Student: The target is the HTH iclR-type domain-containing protein from Mesorhizobium, and the binder is a nanobody.
Target sequence: MPGNGRTVGMLNSPKERAKRCILIEMMLGIQEAIAKLEFDGEVSLVLMAVRLGHYQGKPLDITSLAGATSLPRTTVLRHIRLLEANDRIAIKRGSRRTVVTLNGKAETKFTKPFYQRVERIVREASRDLSILDTKTID
Starting binder sequence: QVQLQESGGGLVQAGGSLRLSCAASGSIFRTRKMGWYRQAPGKQREFVAISFYGLTEYAGSVKGRFTISRDNAKNTVYLQMNSLEPEDTAVYYCNVSRYGVNYWGQGTQVTVSA

Co-folded model of the target and the binder:
């Protein structure tokens, strides 16, 4: 909000602008990495949520996957069916609830390179922010 | 495809100066992070200097002696090396980082004689 006791036309300090550039380039780089995966972004997001539950030993049900991805439950169901058809996940139906786990084809040639690239992007952004914290920018 | 070409290395006596250049081919130079690393024989490659987002940072061993700069119109980053010491002898590499992908030049030899 300009005009909060500051000079008109100055929304952000040079340091704040540099911080936003670092964060935006990190997010754009992650988006580019996601765009190179085999499924579209929403399907990839649902698969990531399934992976999280699987790796933590607490597989998620459909409602929890919808919460984790911020997608409507009906959208998550559609994506789960696609992932099951491609043998990436398995649906385990119990008497109380249905949970989703990884399946034998969940690990692909894209999986390890993707996480390695995202890790590098995040670590580079973290280093840039740390350097920025030590600088005075007029 | 990013291509980086270092130049300006050579033999210099201790106390002397050299200026290294790194030209980036193509349009990839729009990245905001460029830097210099070096590798002495038998040692791991080590950080020297980086220029990013209007900022610079240096390894402690070169601070005050080396200056990184860039010319965006020429797609070129420079390393001005003053007060050179024999311990600065190494192959110097240019680095560009874009979205978590690192690009390296082939390196240029700097040799500082006593």
């Amino acid at each position: 909000m300009p005009g909060n006791g500051r000079t008109v036309g100055m929304l952000n300090s040079p340091k704040e602008r540099a911080k936003r550039c670092i964060l935006i380039e990190m997010m754009l780089g992650i988006q580019e990495a996601i765009a190179k995966l085999e499924f579209d972004g929403e399907v990839s997001l649902v698969l990531m949520a399934v992976r999280l539950g699987h790796y933590q030993g607490k597989p998620l049900d459909i409602t929890s996957l919808a919460g984790a991805t911020s997608l409507p439950r009906t959208t998550v169901l559609r994506h789960i069916r696609l992932l099951e058809a491609n043998d990436r996940i398995a649906i385990k139906r119990g008497s109380r609830r249905t949970v989703v786990t990884l399946n034998g084809k969940a690990e692909t040639k894209f999986t390890k390179p993707f996480y390695q690239r995202v890790e590098r992007i995040v670590r580079e952004a973290s280093r840039d922010l740390s350097i920025l914290d030590t600088k005075t920018i007029d | 495809q990013v291509q980086l070409q270092e130049s300006g290395g050579g033999l210099v006596q201790a106390g002397g100066s050299l200026r290294l250049s790194c030209a980036a081919s193509g349009s990839i130079f729009r990245t905001r992070k460029m830097g210099w690393y070096r590798q002495a024989p038998g040692k791991q490659r080590e950080f020297v200097a980086i220029s990013f987002y209007g900022l610079t940072e240096y390894a402690g061993s070169v601070k005050g002696r080396f200056t990184i700069s860039r010319d965006n119109a020429k797609n070129t980053v420079y390393l001005q090396m003053n007060s050179l010491e024999p311990e600065d002898t190494a192959v110097y590499y240019c680095n560009v980082s874009r979205y978590g992908v690192n690009y390296w030049g082939q390196g240029t030899q700097v040799t500082v004689s006593a």
The structures here are predicted, and so are the binding changes, which a computer model estimates from those structures; nothing is measured.
The first trial makes two CDR2 mutations together, Leu55→Glu and Glu57→Tyr. How do they do?

Tutor: The predicted effect is negative, so the starting design remains the parent. Residues are counted straight along each chain. In the parent, binder Leu55 rests against the target's Leu132 and Ile137, while binder Glu57 touches Ile131 and forms a salt bridge with Lys135. The mutant's interface isn't predicted clearly enough to read new contacts. A likely reason is that the pair puts a charge beside greasy residues and removes the one that answers Lys135. The trial can't say which mutation matters more.

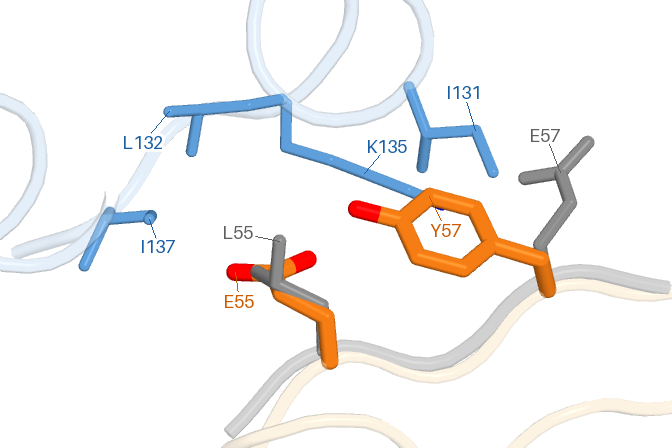
Leu55→Glu and Glu57→Tyr laid onto the earlier design's pose, with the old side chains gray, the new ones orange and the target's Ile131, Leu132, Lys135 and Ile137 blue. These views use one predicted model apiece and draw its polar contacts as dashes; the description keeps to bonds found in a majority of the models.

Student: Next come Phe52→Ser in CDR2, with Arg98→Ser and Asn102→Lys in CDR3. What happens?

Tutor: This triple mutant is predicted to bind more weakly, and the parent stays. Binder Phe52 had covered the target's Asp128 and Ile131, and binder Arg98 had paired with Glu32. Asn102 made only slight contact with Glu124. No dependable picture of the new contacts is available, but serine is small and uncharged, so it probably replaces neither the phenyl surface nor the arginine's charge. The share owed to Asn102→Lys is unknown.

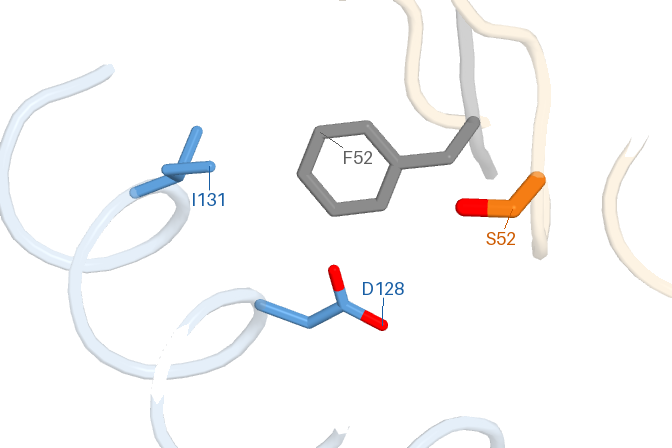
Phe52→Ser in CDR2, with the target's Asp128 and Ile131.

Student: The third trial stays within CDR3: Tyr99→Val, Gly100→Pro and Val101→Gln. Does the loop accept them?

Tutor: They are predicted to be damaging as a set, so the parent is unchanged. Binder Tyr99 had lain against the target's Leu28, Gly29 and Glu32, and its backbone had hydrogen-bonded to Arg117. The backbone of Gly100 had bonded to Arg120, and Val101 only grazed Arg117. The new contacts can't be read reliably. Valine offers less surface than tyrosine, and proline has no backbone N–H, either of which may contribute. Nothing here judges Val101→Gln alone.

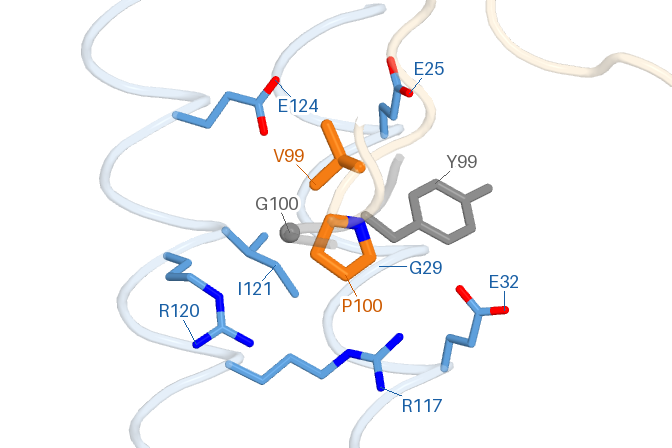
Tyr99→Val and Gly100→Pro in CDR3, with the target's Glu25, Gly29, Glu32, Arg117, Arg120, Ile121 and Glu124.

Student: What if position 100 changes alone, Gly100→Tyr?

Tutor: The predicted effect is positive, and this mutant becomes the parent. Glycine had offered only a backbone hydrogen bond to the target's Arg120. Tyr100 instead packs against Glu25, Met26, Ile121, Glu124, Ala125 and Asp128, and hydrogen-bonds to Asp128. There are costs: binder Lys33 loses its salt bridge with Glu124, Ser97 its hydrogen bond to the same residue, and Tyr53 its packing on Glu25. The large aromatic surface probably outweighs them. As a single mutation, this gain belongs to position 100.

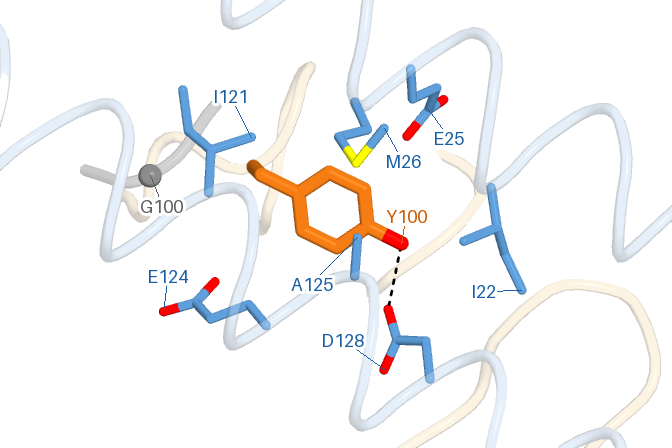
Gly100→Tyr in CDR3, with the target's Ile22, Glu25, Met26, Ile121, Glu124, Ala125 and Asp128.

Student: On that parent, the next trial pairs Arg32→Asn in CDR1 with Glu57→Asp in CDR2. Is there any change?

Tutor: Hardly any: the pair is predicted to be tolerated, with binding about the same, and it isn't carried forward. Residue 32 has no steady contact with the target before or after. Asp57 keeps the salt bridge with the target's Lys135 and also touches Ile131. Both acids carry the same negative charge, which probably explains why the swap is harmless.

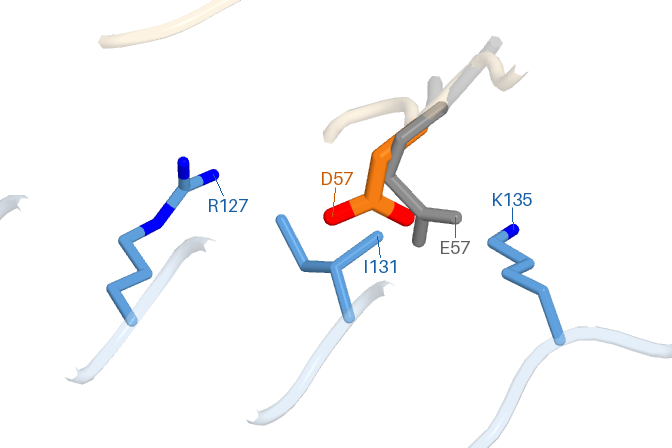
Glu57→Asp in CDR2, with the target's Arg127, Ile131 and Lys135.

Student: Now three loops change at once: Lys33→Pro, Glu57→Arg and Tyr99→Gly. What is predicted?

Tutor: Much weaker binding, so the parent stays. In it, binder Lys33 packs on the target's Asp128 and pairs with its charge, Glu57 holds Lys135, and Tyr99 packs on Glu25 and Leu28. The model offers no trustworthy view of the replacements. Even so, the mutations delete one positive charge, turn a negative one positive opposite a lysine, and strip away an aromatic ring. That plausibly accounts for a large loss, though not for how it divides.

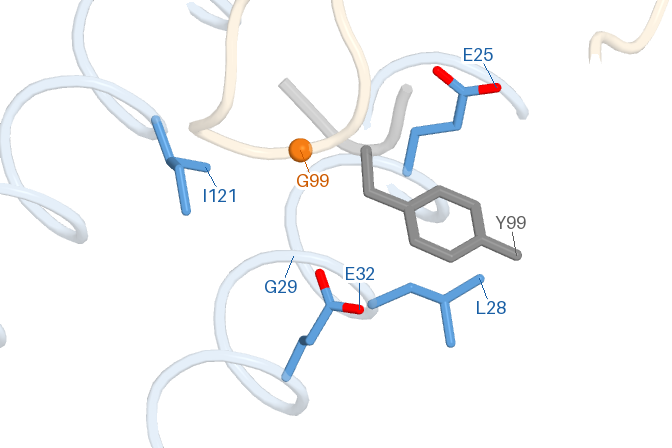
Tyr99→Gly laid onto the earlier design's pose, with the target's Glu25, Leu28, Gly29, Glu32 and Ile121.

Student: Arg32→Asn returns, this time with Ser97→Arg in CDR3. How does that pair fare?

Tutor: It is predicted to be advantageous, and both mutations enter the parent. Neither old side chain had a steady contact. Now Asn32 hydrogen-bonds to the target's Glu25, and Arg97 forms a salt bridge with Asp128. Binder Tyr53 regains Glu25 but leaves Ala18, Leu55 leaves Leu132, and Lys33 gives up its salt bridge with Asp128. A positive side chain suits this acidic patch, so Arg97 may be helping, but the trial doesn't separate the two mutations.

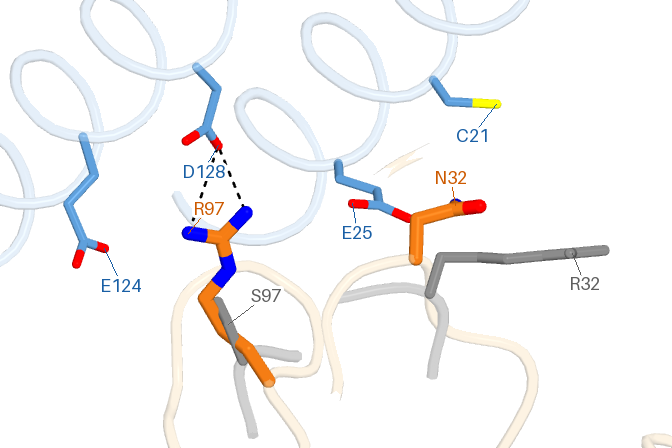
Ser97→Arg and Arg32→Asn, with the target's Cys21, Glu25, Glu124 and Asp128.

Student: With those in place, the next mutant carries Phe52→Met and Tyr99→Gly. Can it cope?

Tutor: No, it is predicted to bind far more weakly, and the parent is kept. Phe52 packs on the target's Asp128 and Ile131, and Tyr99 on Glu25 and Leu28. The mutant's contacts are too uncertain to describe. Methionine is still nonpolar, whereas glycine has no side chain at all, so losing the ring at 99 may be the heavier blow. That remains a guess, because the two came together.

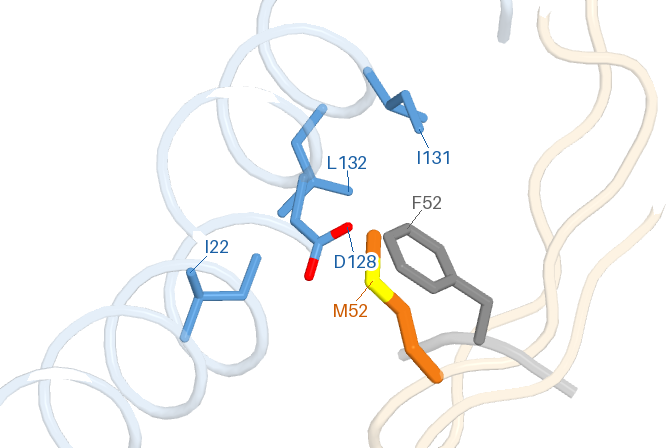
Phe52→Met in CDR2, with the target's Ile22, Asp128, Ile131 and Leu132.

Student: Then a gentler change at 99: Tyr99→Phe, together with Val101→Met. Does it matter?

Tutor: Binding is predicted to stay about the same, so the parent doesn't change. Phe99 keeps Tyr99's packing on the target's Glu25 and Leu28, and residue 101 still only brushes Arg117. Phenylalanine retains the aromatic ring and lacks just the hydroxyl, which seems to contribute little here.

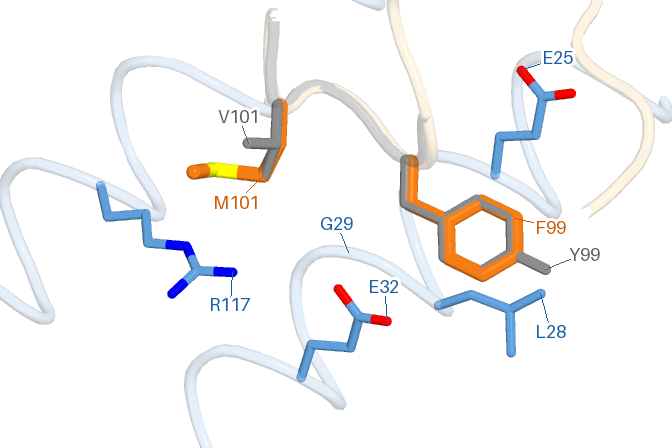
Tyr99→Phe and Val101→Met in CDR3, with the target's Glu25, Leu28, Gly29, Glu32 and Arg117.

Student: What about a larger aromatic in CDR2, Tyr53→Trp on its own?

Tutor: The predicted effect is strongly negative, and Tyr53 stays in the parent. It packs on the target's Cys21, Ile22 and Glu25 and hydrogen-bonds to Glu25. Trp53 reaches Ala18 and Cys21 but loses Ile22, Glu25 and the hydrogen bond. Nearby, Phe52 swaps Ile131 for Ile22, and Tyr100 no longer packs on Asp128. Lys33 does gain a salt bridge with Asp128, evidently not enough to compensate. Tryptophan is bulkier and lacks tyrosine's hydroxyl, so being aromatic is probably not sufficient here.

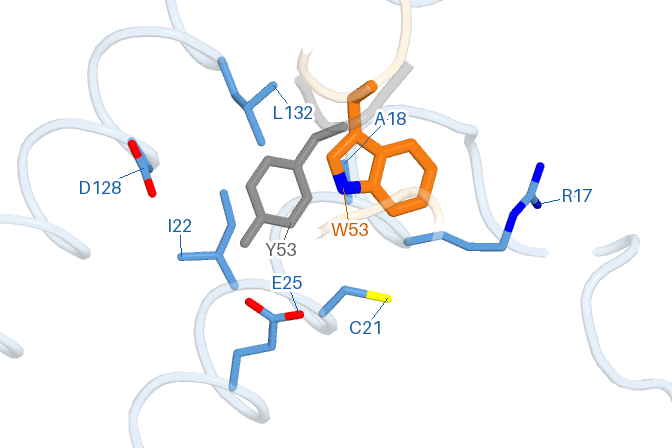
Tyr53→Trp in CDR2, with the target's Arg17, Ala18, Cys21, Ile22, Glu25, Asp128 and Leu132.

Student: The next trial brings back Tyr99→Phe, now with Arg30→Val in CDR1 and Val101→Gln in CDR3. What is the verdict?

Tutor: This mutant is predicted to bind more tightly, and all three mutations join the parent. Phe99 again keeps the packing on the target's Glu25 and Leu28. Gln101 adds a hydrogen bond to Arg117, where valine had barely made contact. Residue 30 has no steady contact either way. The polar glutamine is the likeliest contributor, but no trial isolates it, and the contacts don't reveal what Arg30→Val does.

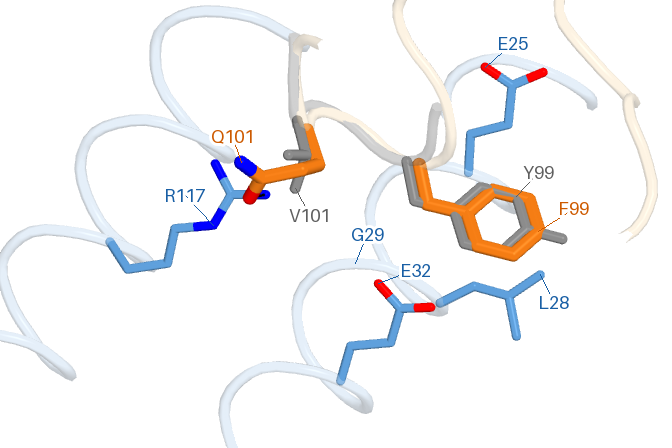
Tyr99→Phe and Val101→Gln in CDR3, with the target's Glu25, Leu28, Gly29, Glu32 and Arg117.

Student: From there, try Leu55→Tyr, Arg97→Lys and Phe99→His together. Are they acceptable?

Tutor: They are predicted to be damaging, so the parent holds. Tyr55 keeps the target's Lys135 and adds Leu132. Lys97 keeps a salt bridge with Glu124 but drops the one with Asp128. His99 hydrogen-bonds to Glu25 and still packs on Leu28, though no longer on Glu25. Lys33 gains Asp128, while Tyr53 loses its hydrogen bond to Glu25. With gains and losses this mixed, the contacts don't clearly explain the result.

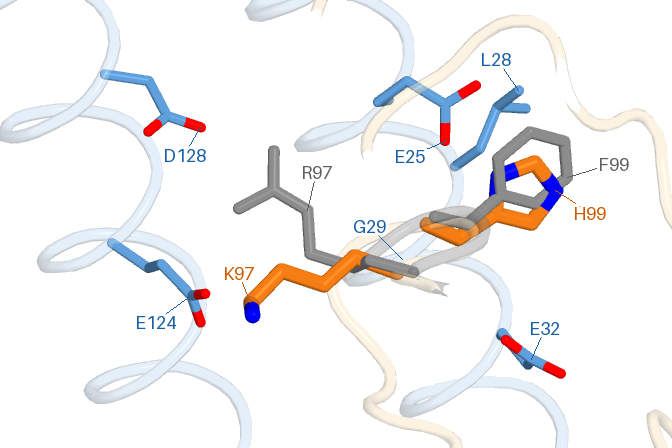
Phe99→His and Arg97→Lys in CDR3, with the target's Glu25, Leu28, Gly29, Glu32, Glu124 and Asp128.

Student: Another CDR3 triple follows: Arg98→Lys, Phe99→Ile and Tyr100→Arg. How does it compare?

Tutor: It is predicted to bind far more weakly, and nothing is carried forward. The parent's Arg98 pairs with the target's Glu32, Phe99 packs on Glu25 and Leu28, and Tyr100 covers a broad patch from Glu25 to Asp128. The replacement contacts can't be resolved with confidence. Two aromatic rings disappear at once, a probable cause, but the trial can't rank the three mutations.

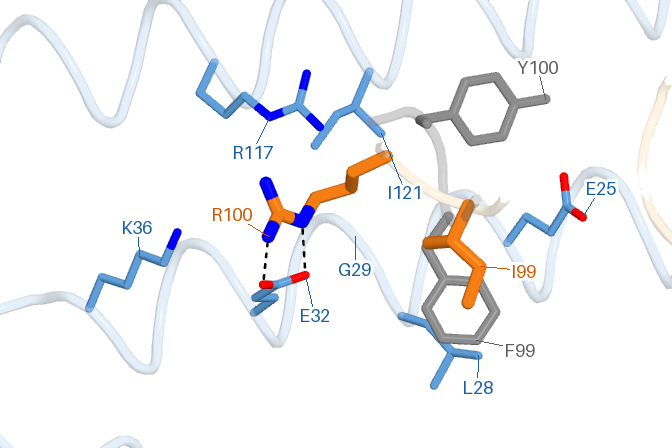
Tyr100→Arg and Phe99→Ile in CDR3, with the target's Glu25, Leu28, Gly29, Glu32, Lys36, Arg117 and Ile121.

Student: And a negative charge at that position alone, Tyr100→Glu?

Tutor: Predicted binding falls sharply again, so Tyr100 remains. Glu100 does form salt bridges with the target's Arg117 and Arg120, and it touches Ile121. But it abandons Glu25, Met26, Glu124, Ala125 and Asp128. Arg97 loses Asp128 and Gln101 loses Arg117, despite new contacts from Lys33, Thr56 and Phe99. The new salt bridges apparently don't repay the lost aromatic packing.

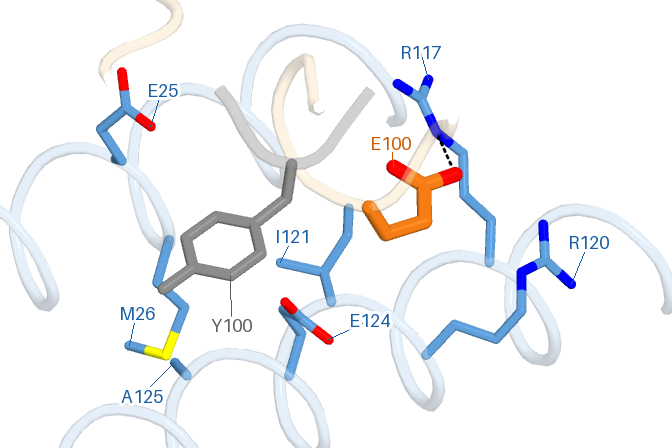
Tyr100→Glu in CDR3, with the target's Glu25, Met26, Arg117, Arg120, Ile121, Glu124 and Ala125.

Student: One more single mutation, Lys33→Arg in CDR1. Does keeping the charge keep the binding?

Tutor: No, the mutation is predicted to be damaging, and the parent stands. Lys33 forms a salt bridge with the target's Glu124, while Arg33 has no steady contact. Since both are positive, charge alone can't be the explanation; arginine's larger size may fit less well.

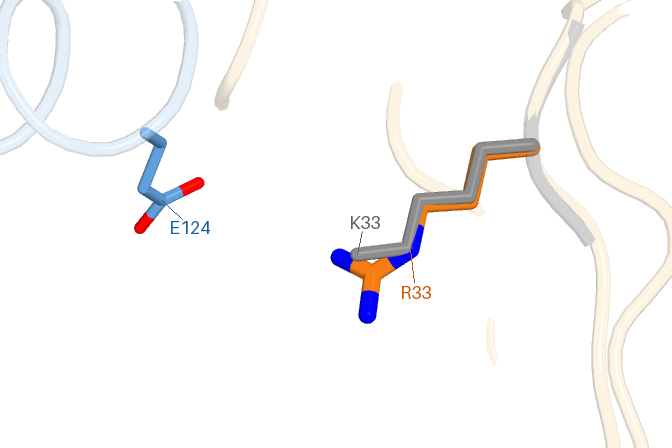
Lys33→Arg in CDR1, with the target's Glu124.

Student: So which design comes out best overall?

Tutor: The parent from the trial that added Val30, Phe99 and Gln101. It also carries Asn32, Arg97 and Tyr100, and is predicted to bind far more tightly than the starting design, through an interface modelled with moderate confidence.
Best binder sequence: QVQLQESGGGLVQAGGSLRLSCAASGSIFVTNKMGWYRQAPGKQREFVAISFYGLTEYAGSVKGRFTISRDNAKNTVYLQMNSLEPEDTAVYYCNVRRFYQNYWGQGTQVTVSA

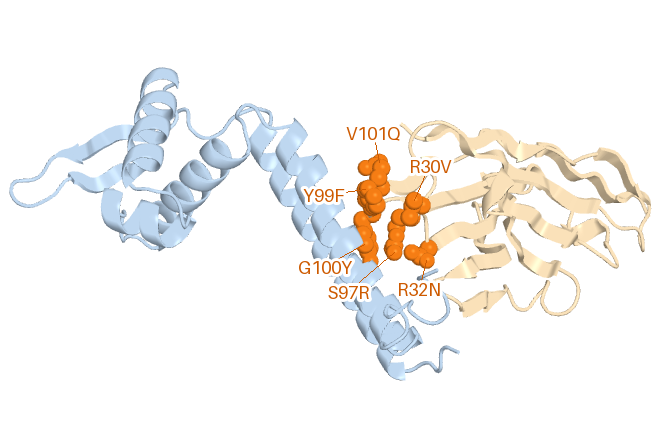
The whole complex, with the target pale blue, the binder pale orange and the side chains that differ from the start shown as orange spheres.

Student: What does this target want from a binder?

Tutor: The predictions favor aromatic side chains over its helices, ringed by matched charges. Tyr100 has the clearest support: it beats glycine and glutamate in single mutations. Tyr53 is also specific, since even tryptophan is predicted to be much worse. At 99, tyrosine and phenylalanine both serve, while valine, glycine, histidine and isoleucine appear only in losing combinations. Phe52 looks worth keeping on similar, unseparated evidence.

For charge, keep Lys33 near the target's Glu124 and Asp128, and an acid at 57 facing Lys135, where aspartate works as well as glutamate. Arg97 and Arg98 suit the acidic residues they meet, and Gln101 suits Arg117, though none of these three is tested alone. Leu55 is best left nonpolar for now, as glutamate and tyrosine there both came in weaker mutants.

What the predictions advise against is trading Tyr100's packing for a salt bridge, placing a positive charge opposite Lys135, or assuming that a similar residue will do: Lys33→Arg and Tyr53→Trp both look conservative, and both are predicted to weaken binding.